# Changing a minibinder against an archaeal NifU family protein

Our target was an archaeal NifU family protein of the SUF iron–sulfur assembly system, or possibly one domain of it: MDKTLIRELLADHSQNPRNYGTLTDPDIEHETSNPQCVGPTHPEGDEIAVTVKLSDEKPPVVETVQFTGRGCTLSQATASLLTEQMIGTPATDIVEWDSETLEDLVGMDLTPSRLRCAELALVAFRNAVEDR

We started from this 94-residue minibinder: GKSKIELTLDFLDDYLRKNFGGVDEDDFPSDEEFEEMDFSDEMEDAFWDFLDLFIYSQPPIPDEAMDKILKDLSDEEKKLAIVLFKRFLRRLRQ

Predicted starting complex, target first:
Amino acid sequence: MDKTLIRELLADHSQNPRNYGTLTDPDIEHETSNPQCVGPTHPEGDEIAVTVKLSDEKPPVVETVQFTGRGCTLSQATASLLTEQMIGTPATDIVEWDSETLEDLVGMDLTPSRLRCAELALVAFRNAVEDR
Amino acid sequence: GKSKIELTLDFLDDYLRKNFGGVDEDDFPSDEEFEEMDFSDEMEDAFWDFLDLFIYSQPPIPDEAMDKILKDLSDEEKKLAIVLFKRFLRRLRQ
């Protein structure tokens, strides 16, 4: 996919986020912020909260996930993309996702500072699992 | 009234005029050439910051916000970046 099409996709996911909201009675949840992930409209950093419903399977599988937040295009768009991939995936697999997973999902290489913006929903998910 | 895209394009044209005396876009790479270019990390970061500004703010955009986005670029890179921003917005309009 060329860079222009990738950027258009990310703009769409930021403006029209999938899985946006807060689940009632989630099995796990966490809110994460990154004050270092700043932009011209978000000088205080990014915030993402995830709520997750897990299956009774072993290992548990994500049945439903929703997120809310505010932040840069990259953090919001990747949250939208990540949550689509999380549904139907074992939670034990998702916590092992790394920067290569994020770059493959976005469709481009990211600088270390942009990776910290892109990872925010994944960090929230890991913390939600850890807090369980 | 004008759409958000049209207002942002007007702002970019005004910014180019005020800071660089305008540009002739025919002097800049074609869309196909832009896709083949390797941009510096500074150019890529400027595009991410522009995208944030476009999506999450309302026109009018203050010149100071654009100054900050472009601060690490040379004058030639600033012009290139703004032409890239305009072309991206035109594609969104289609």

Let's look at the site. The binder's third helix lay across a helical stretch of the target, from Lys3 to Gln15, and reached target patches around Pro40, Thr73 and Arg114. The binder's second helix contributed Glu35, and its fifth contributed Phe88 and Arg91.

Every structure and every shift in binding here was computed, not measured. Each mutant was made from, and compared with, the best design so far, which we'll call the template.

## L51N

For the L51N mutant, the interface was predicted to bind worse. Leu51, in the binder's third helix, had rested against target Thr73, and asparagine hydrogen-bonded to it instead. Apparently that bond did not repay the loss of nonpolar packing. We kept leucine.

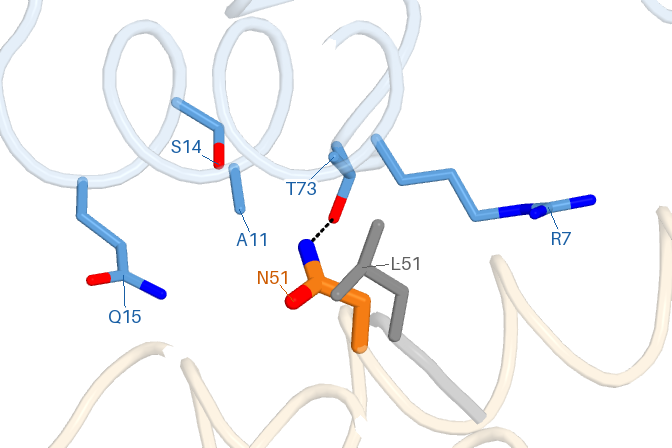
L51N, with the old side chain in gray, the new one in orange, and target Arg7, Ala11, Ser14, Gln15 and Thr73 in blue. Only one of the repeated predictions is pictured each time, with dashes for its possible hydrogen bonds; the text counts only contacts that most of the models share.

## D49I

The D49I mutant, set against the template, was a roughly equivalent binder in the prediction. Isoleucine preserved this third-helix position's contact with target Pro40 but gave up a salt bridge to target Arg114. That particular bridge therefore seemed dispensable, though the template stayed as it was.

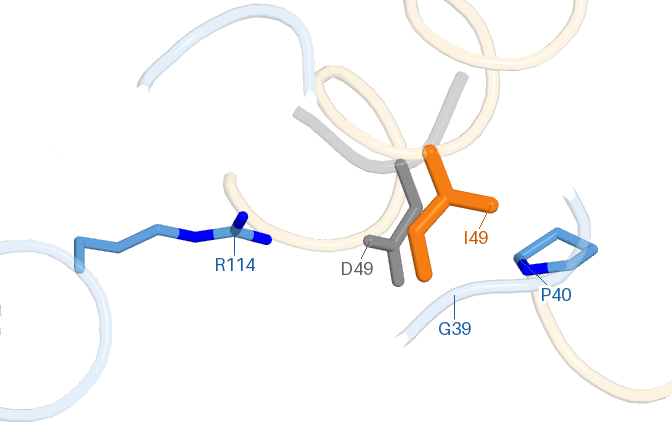
D49I beside target Gly39, Pro40 and Arg114.

## F20L

Predicted binding after F20L was about the same. Position 20 sat in the binder's first helix, where neither phenylalanine nor leucine made lasting contact with the target. The change was not carried forward.

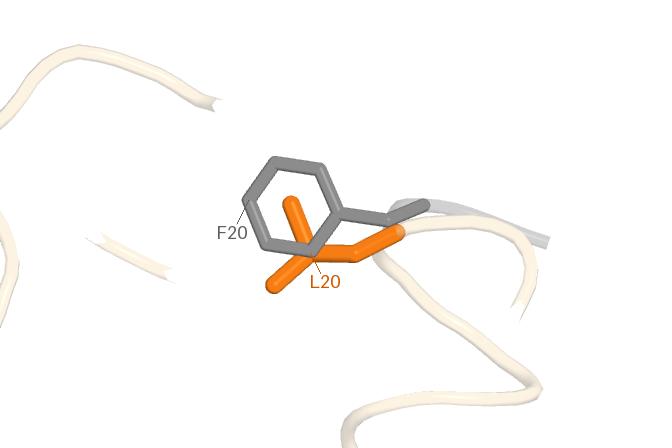
F20L, with no target residue near enough to be drawn.

## L51G

With L51G, the modelled interface bound worse. Glycine hardly reached target Thr73, and binder Ile55 lost its contact with target Ala11. As with asparagine, losing leucine's nonpolar surface probably mattered, and glycine also tends to destabilize helices. Leucine stayed.

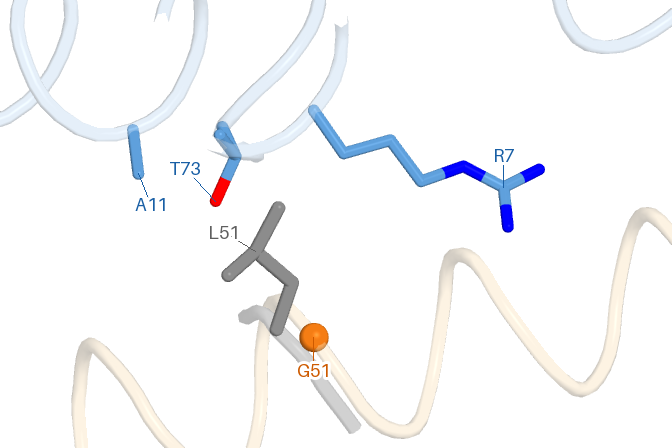
L51G near target Arg7, Ala11 and Thr73.

## D41N

The D41N mutant was predicted to bind about as well as the template. Both side chains leaned on target Thr111 from the binder's third helix, suggesting that this contact did not need a negative charge. We retained aspartate.

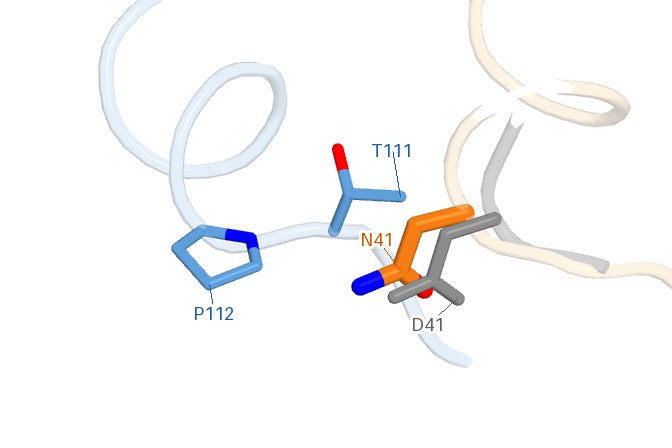
D41N beside target Thr111 and Pro112.

## D31L

Binding after D31L was computed to be stronger. Asp31, in the binder's second helix, had no stable target contact, and leucine only grazed target Thr4. Elsewhere, binder Glu35 gained contact with target Lys3, while binder Asp52 lost contact with target Pro40. These small shifts did not clearly explain the gain. This mutant became the template.

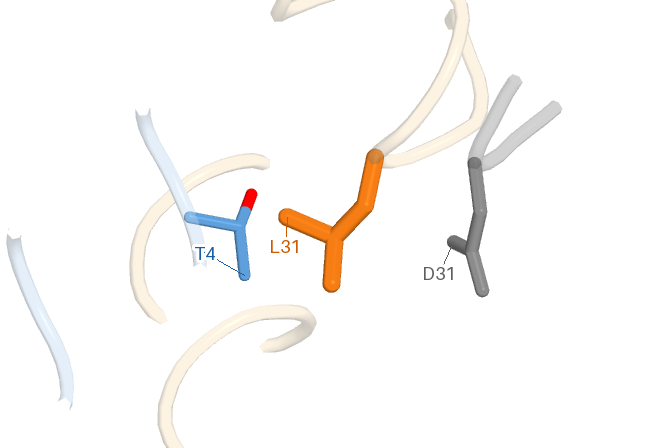
D31L near target Thr4.

## Y56W

For Y56W, the predicted interface bound much as before. Tyr56, in the binder's third helix, had hydrogen-bonded to target Ser14 and touched target Thr41, His42, Cys72 and Thr73. Tryptophan bonded to Thr73 instead and lay against target Ser14, Thr41 and Gln76. One aromatic ring seemed to substitute for the other, and we kept tyrosine.

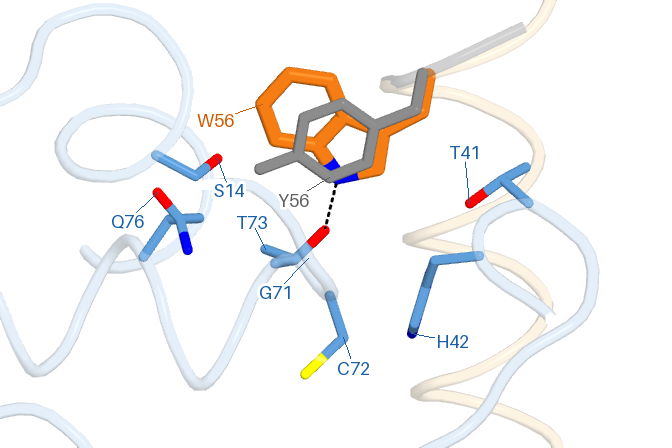
Y56W among target Ser14, Thr41, His42, Gly71, Cys72, Thr73 and Gln76.

## L51F

Compared with the template, L51F was a weaker predicted binder. Notice that phenylalanine touched more of the target, adding Arg7, Leu10 and Ala11 to Thr73. However, binder Ile55 lost contact with target Thr73, and binder Phe88 with target Glu8, so the ring may have crowded its neighbors. Taken with asparagine and glycine, this suggested a space suited to a medium-sized nonpolar side chain. Leucine remained.

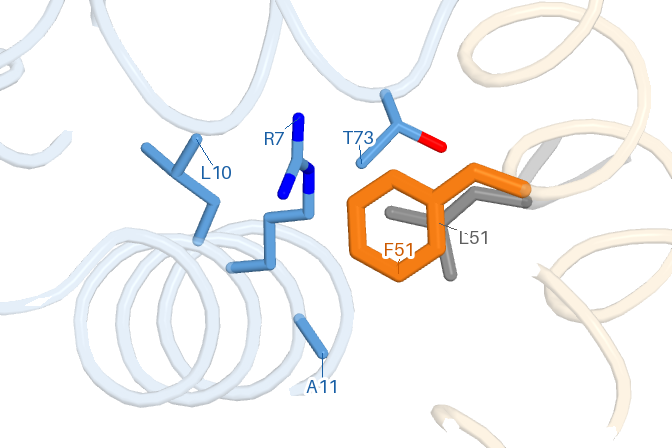
L51F with target Arg7, Leu10, Ala11 and Thr73.

## D52N

Predicted binding after D52N was far weaker. Asp52, in the binder's third helix, had sat against target Cys72 and hydrogen-bonded to both the backbone and side chain of target Thr73. Asparagine kept all of that and added bonds to target Thr41 and His42, although binder Ile55 and Tyr56 lost some packing.

The contacts alone hardly explained so large a drop. Perhaps the charge mattered, since a carboxylate accepts hydrogen bonds from backbone NH groups more strongly than a neutral amide does. We kept aspartate.

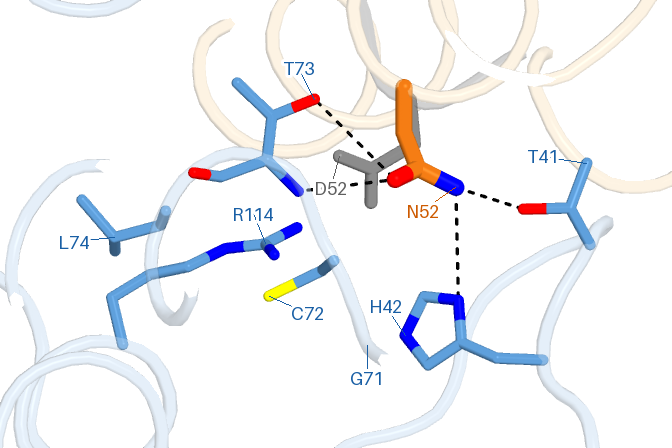
D52N among target Thr41, His42, Gly71, Cys72, Thr73, Leu74 and Arg114.

## I55L

For the I55L mutant, the interface was predicted to bind better. Both isomers reached from the binder's third helix to target Ala11, Gln15 and Thr73. Elsewhere, binder Asp45 gained packing against target Arg114, and binder Glu35 lost packing against target Thr4. Leucine may have fitted the same surface more comfortably, and it generally suits helices better than β-branched isoleucine. Leu55 joined Leu31 in the template.

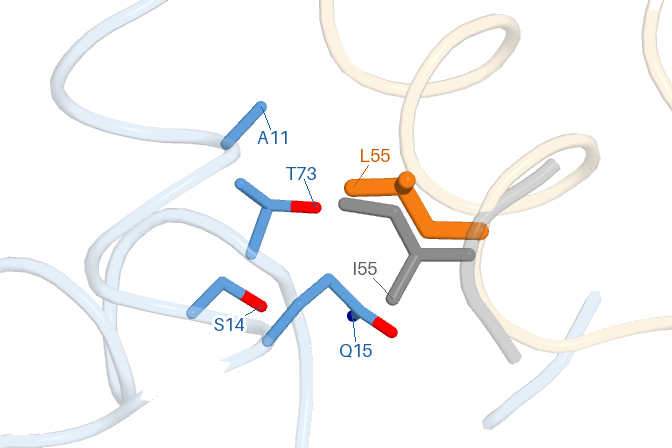
I55L beside target Ala11, Ser14, Gln15 and Thr73.

## D41Y

Set against that template, D41Y was computed to be an approximately equal binder. Tyrosine kept the contact with target Thr111 and extended to target Pro112, with no evident benefit. Position 41 thus appeared tolerant of changes in both size and charge, and aspartate stayed.

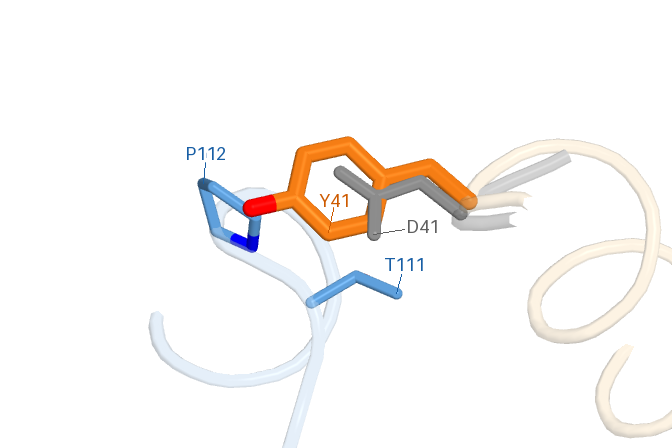
D41Y with target Thr111 and Pro112.

## D49Y

Modelled binding after D49Y was essentially unchanged. Tyrosine lost the contact with target Pro40 and merely brushed target Arg114, where aspartate had formed a salt bridge. Binder Asp45 also lost some of its contact with that arginine. As with isoleucine, the bridge from position 49 seemed optional. We did not adopt the change.

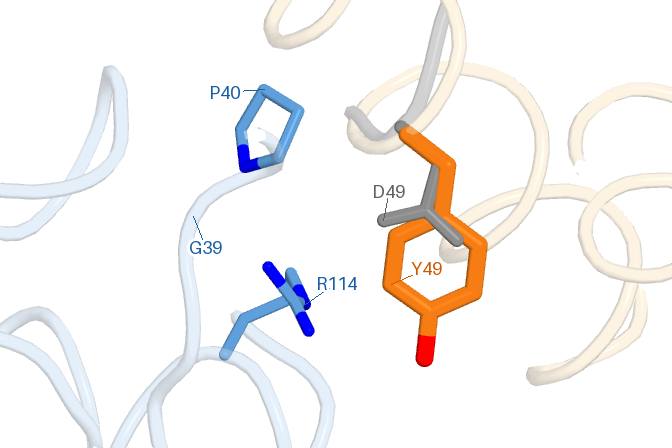
D49Y near target Gly39, Pro40 and Arg114.

## F88H

With F88H, the interface was predicted to bind far worse. Phe88, in the binder's fifth helix, had covered target Thr4, Arg7 and Glu8, whereas histidine touched only Thr4. Even charged residues have nonpolar stems, and the smaller, more polar ring probably covered these poorly. We kept phenylalanine.

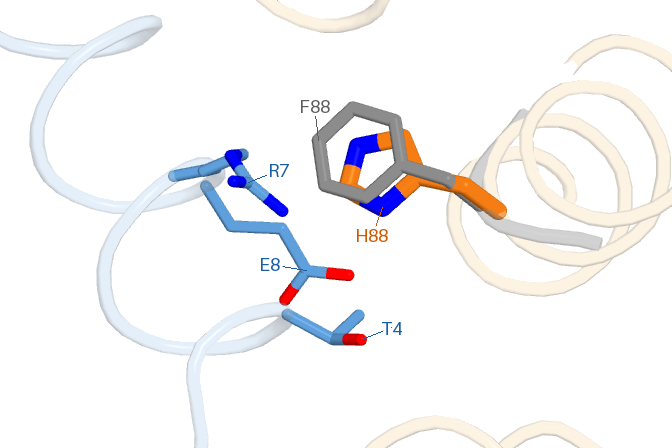
F88H beside target Thr4, Arg7 and Glu8.

## D45H

The D45H mutant was expected to be a weaker binder than the template. Asp45, in the binder's third helix, had hydrogen-bonded to target Thr111 and Ser113, and held target Arg114 through a salt bridge and a backbone hydrogen bond. Histidine simply rested against Arg114. Losing that polar network was the likely cost, and aspartate stayed.

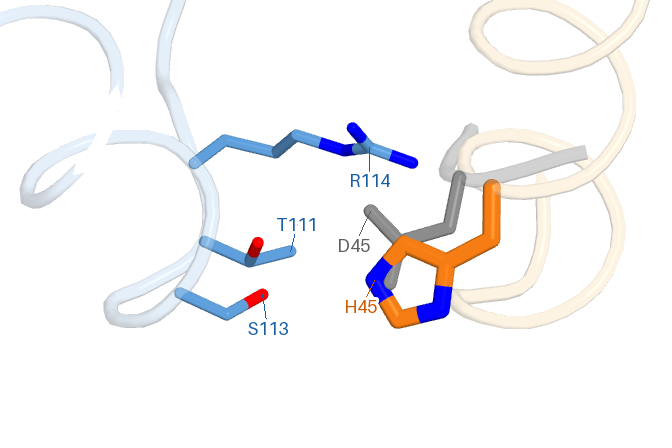
D45H with target Thr111, Ser113 and Arg114.

## D52F

Binding after D52F was predicted to be much weaker. The ring touched target Gly39, His42, Gly71 and Cys72, but the hydrogen bonds to target Thr73 disappeared. With both an amide and an aromatic ring faring so poorly, the simplest reading was that this spot favored a small, negatively charged acceptor. The template kept Asp52.

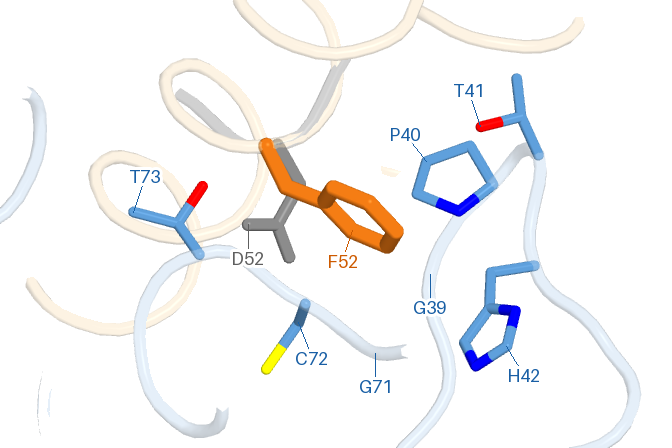
D52F among target Gly39, Pro40, Thr41, His42, Gly71, Cys72 and Thr73.

## E35R

For E35R, the computed interface bound far worse. Glu35, in the binder's second helix, had hydrogen-bonded to the backbone of target Lys3 and Thr4, and to the Thr4 side chain. It also lay near target Asp2, so you might have expected a positive charge to help. Yet arginine only touched Asp2 and lost those bonds.

Lys3 and Thr4 began a target helix, and exposed NH groups at a helix start generally welcome a carboxylate. That attraction probably outweighed the nearby like charge. Arginine was not carried forward.

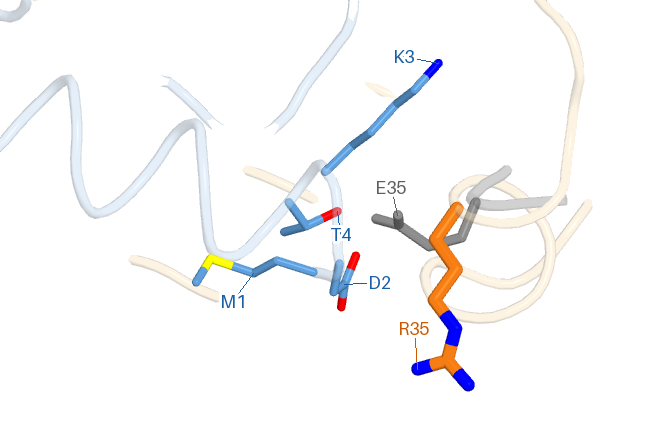
E35R beside target Met1, Asp2, Lys3 and Thr4.

## E35D

The E35D mutant, set against the template, was a stronger predicted binder. Aspartate kept the charge and the hydrogen bonds to target Thr4, and added packing against that residue. It gave up the bond to the backbone of target Lys3, but the backbone of binder Met37 now bonded to Lys3. The shorter side chain may have let the two chains settle closer together. Asp35 entered the template.

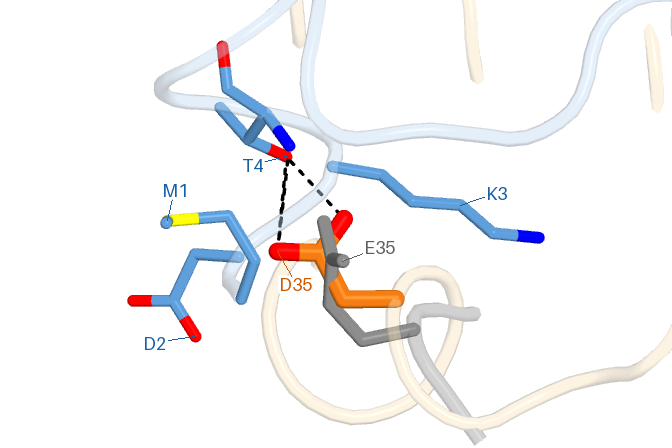
E35D with target Met1, Asp2, Lys3 and Thr4.

## D35H

Predicted binding after D35H was far weaker. Histidine still touched target Asp2 and hydrogen-bonded to the side chain of target Thr4. However, the bond to the Thr4 backbone vanished, as did the one from binder Met37 to target Lys3. Like arginine, histidine removed the like-charge pairing and still fared badly, which again pointed to a carboxylate capping the target helix. We kept aspartate.

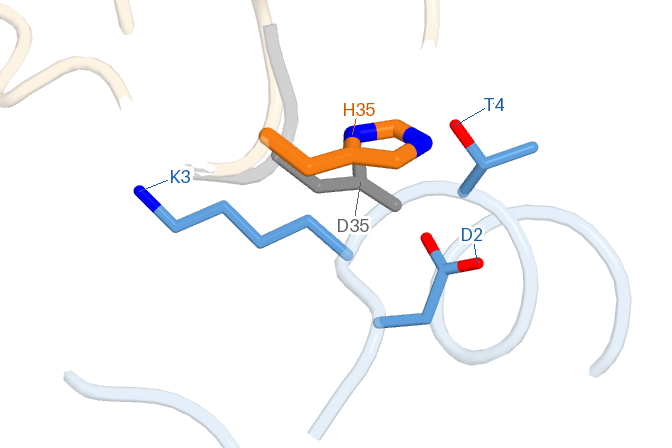
D35H near target Asp2, Lys3 and Thr4.

## D31L, I55L and E35D together

The best design carried D31L, I55L and E35D. It was predicted to bind far better than the starting design, and its interface was modelled with confidence.

Here is its sequence: GKSKIELTLDFLDDYLRKNFGGVDEDDFPSLEEFDEMDFSDEMEDAFWDFLDLFLYSQPPIPDEAMDKILKDLSDEEKKLAIVLFKRFLRRLRQ

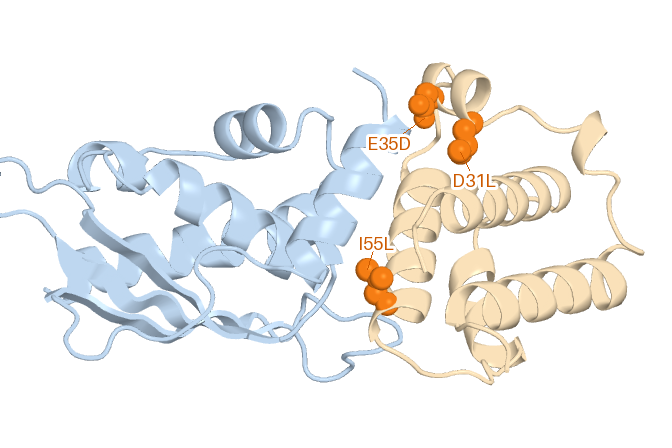
The whole final complex, with the target in pale blue, the binder in pale orange, and the side chains changed by D31L, E35D and I55L as orange spheres.

So what did this target want from a binder? The predictions favored carboxylates at three binder positions: 35, at the start of the target helix bearing Thr4; 52, against target Thr73; and 45, among target Thr111, Ser113 and Arg114. At 35, aspartate was preferred to glutamate. They also favored well-fitted nonpolar side chains, with binder Leu51 and Leu55 around target Thr73 and binder Phe88 across target Arg7 and Glu8. Binder Leu31 helped for reasons that remained unclear.

Binder positions 20, 41 and 49 tolerated the changes tried, and 56 accepted another large aromatic ring. Binder Glu44, Trp48 and Arg91 also sat in the modelled interface, but their importance went untested.

The predictions argued most strongly against removing the negative charge at binder position 35 or 52, or putting histidine at 88. They also disfavored histidine at 45, and a polar, tiny or bulky residue at 51. On this surface, they seemed to reward a side chain's charge and fit more than extra contacts.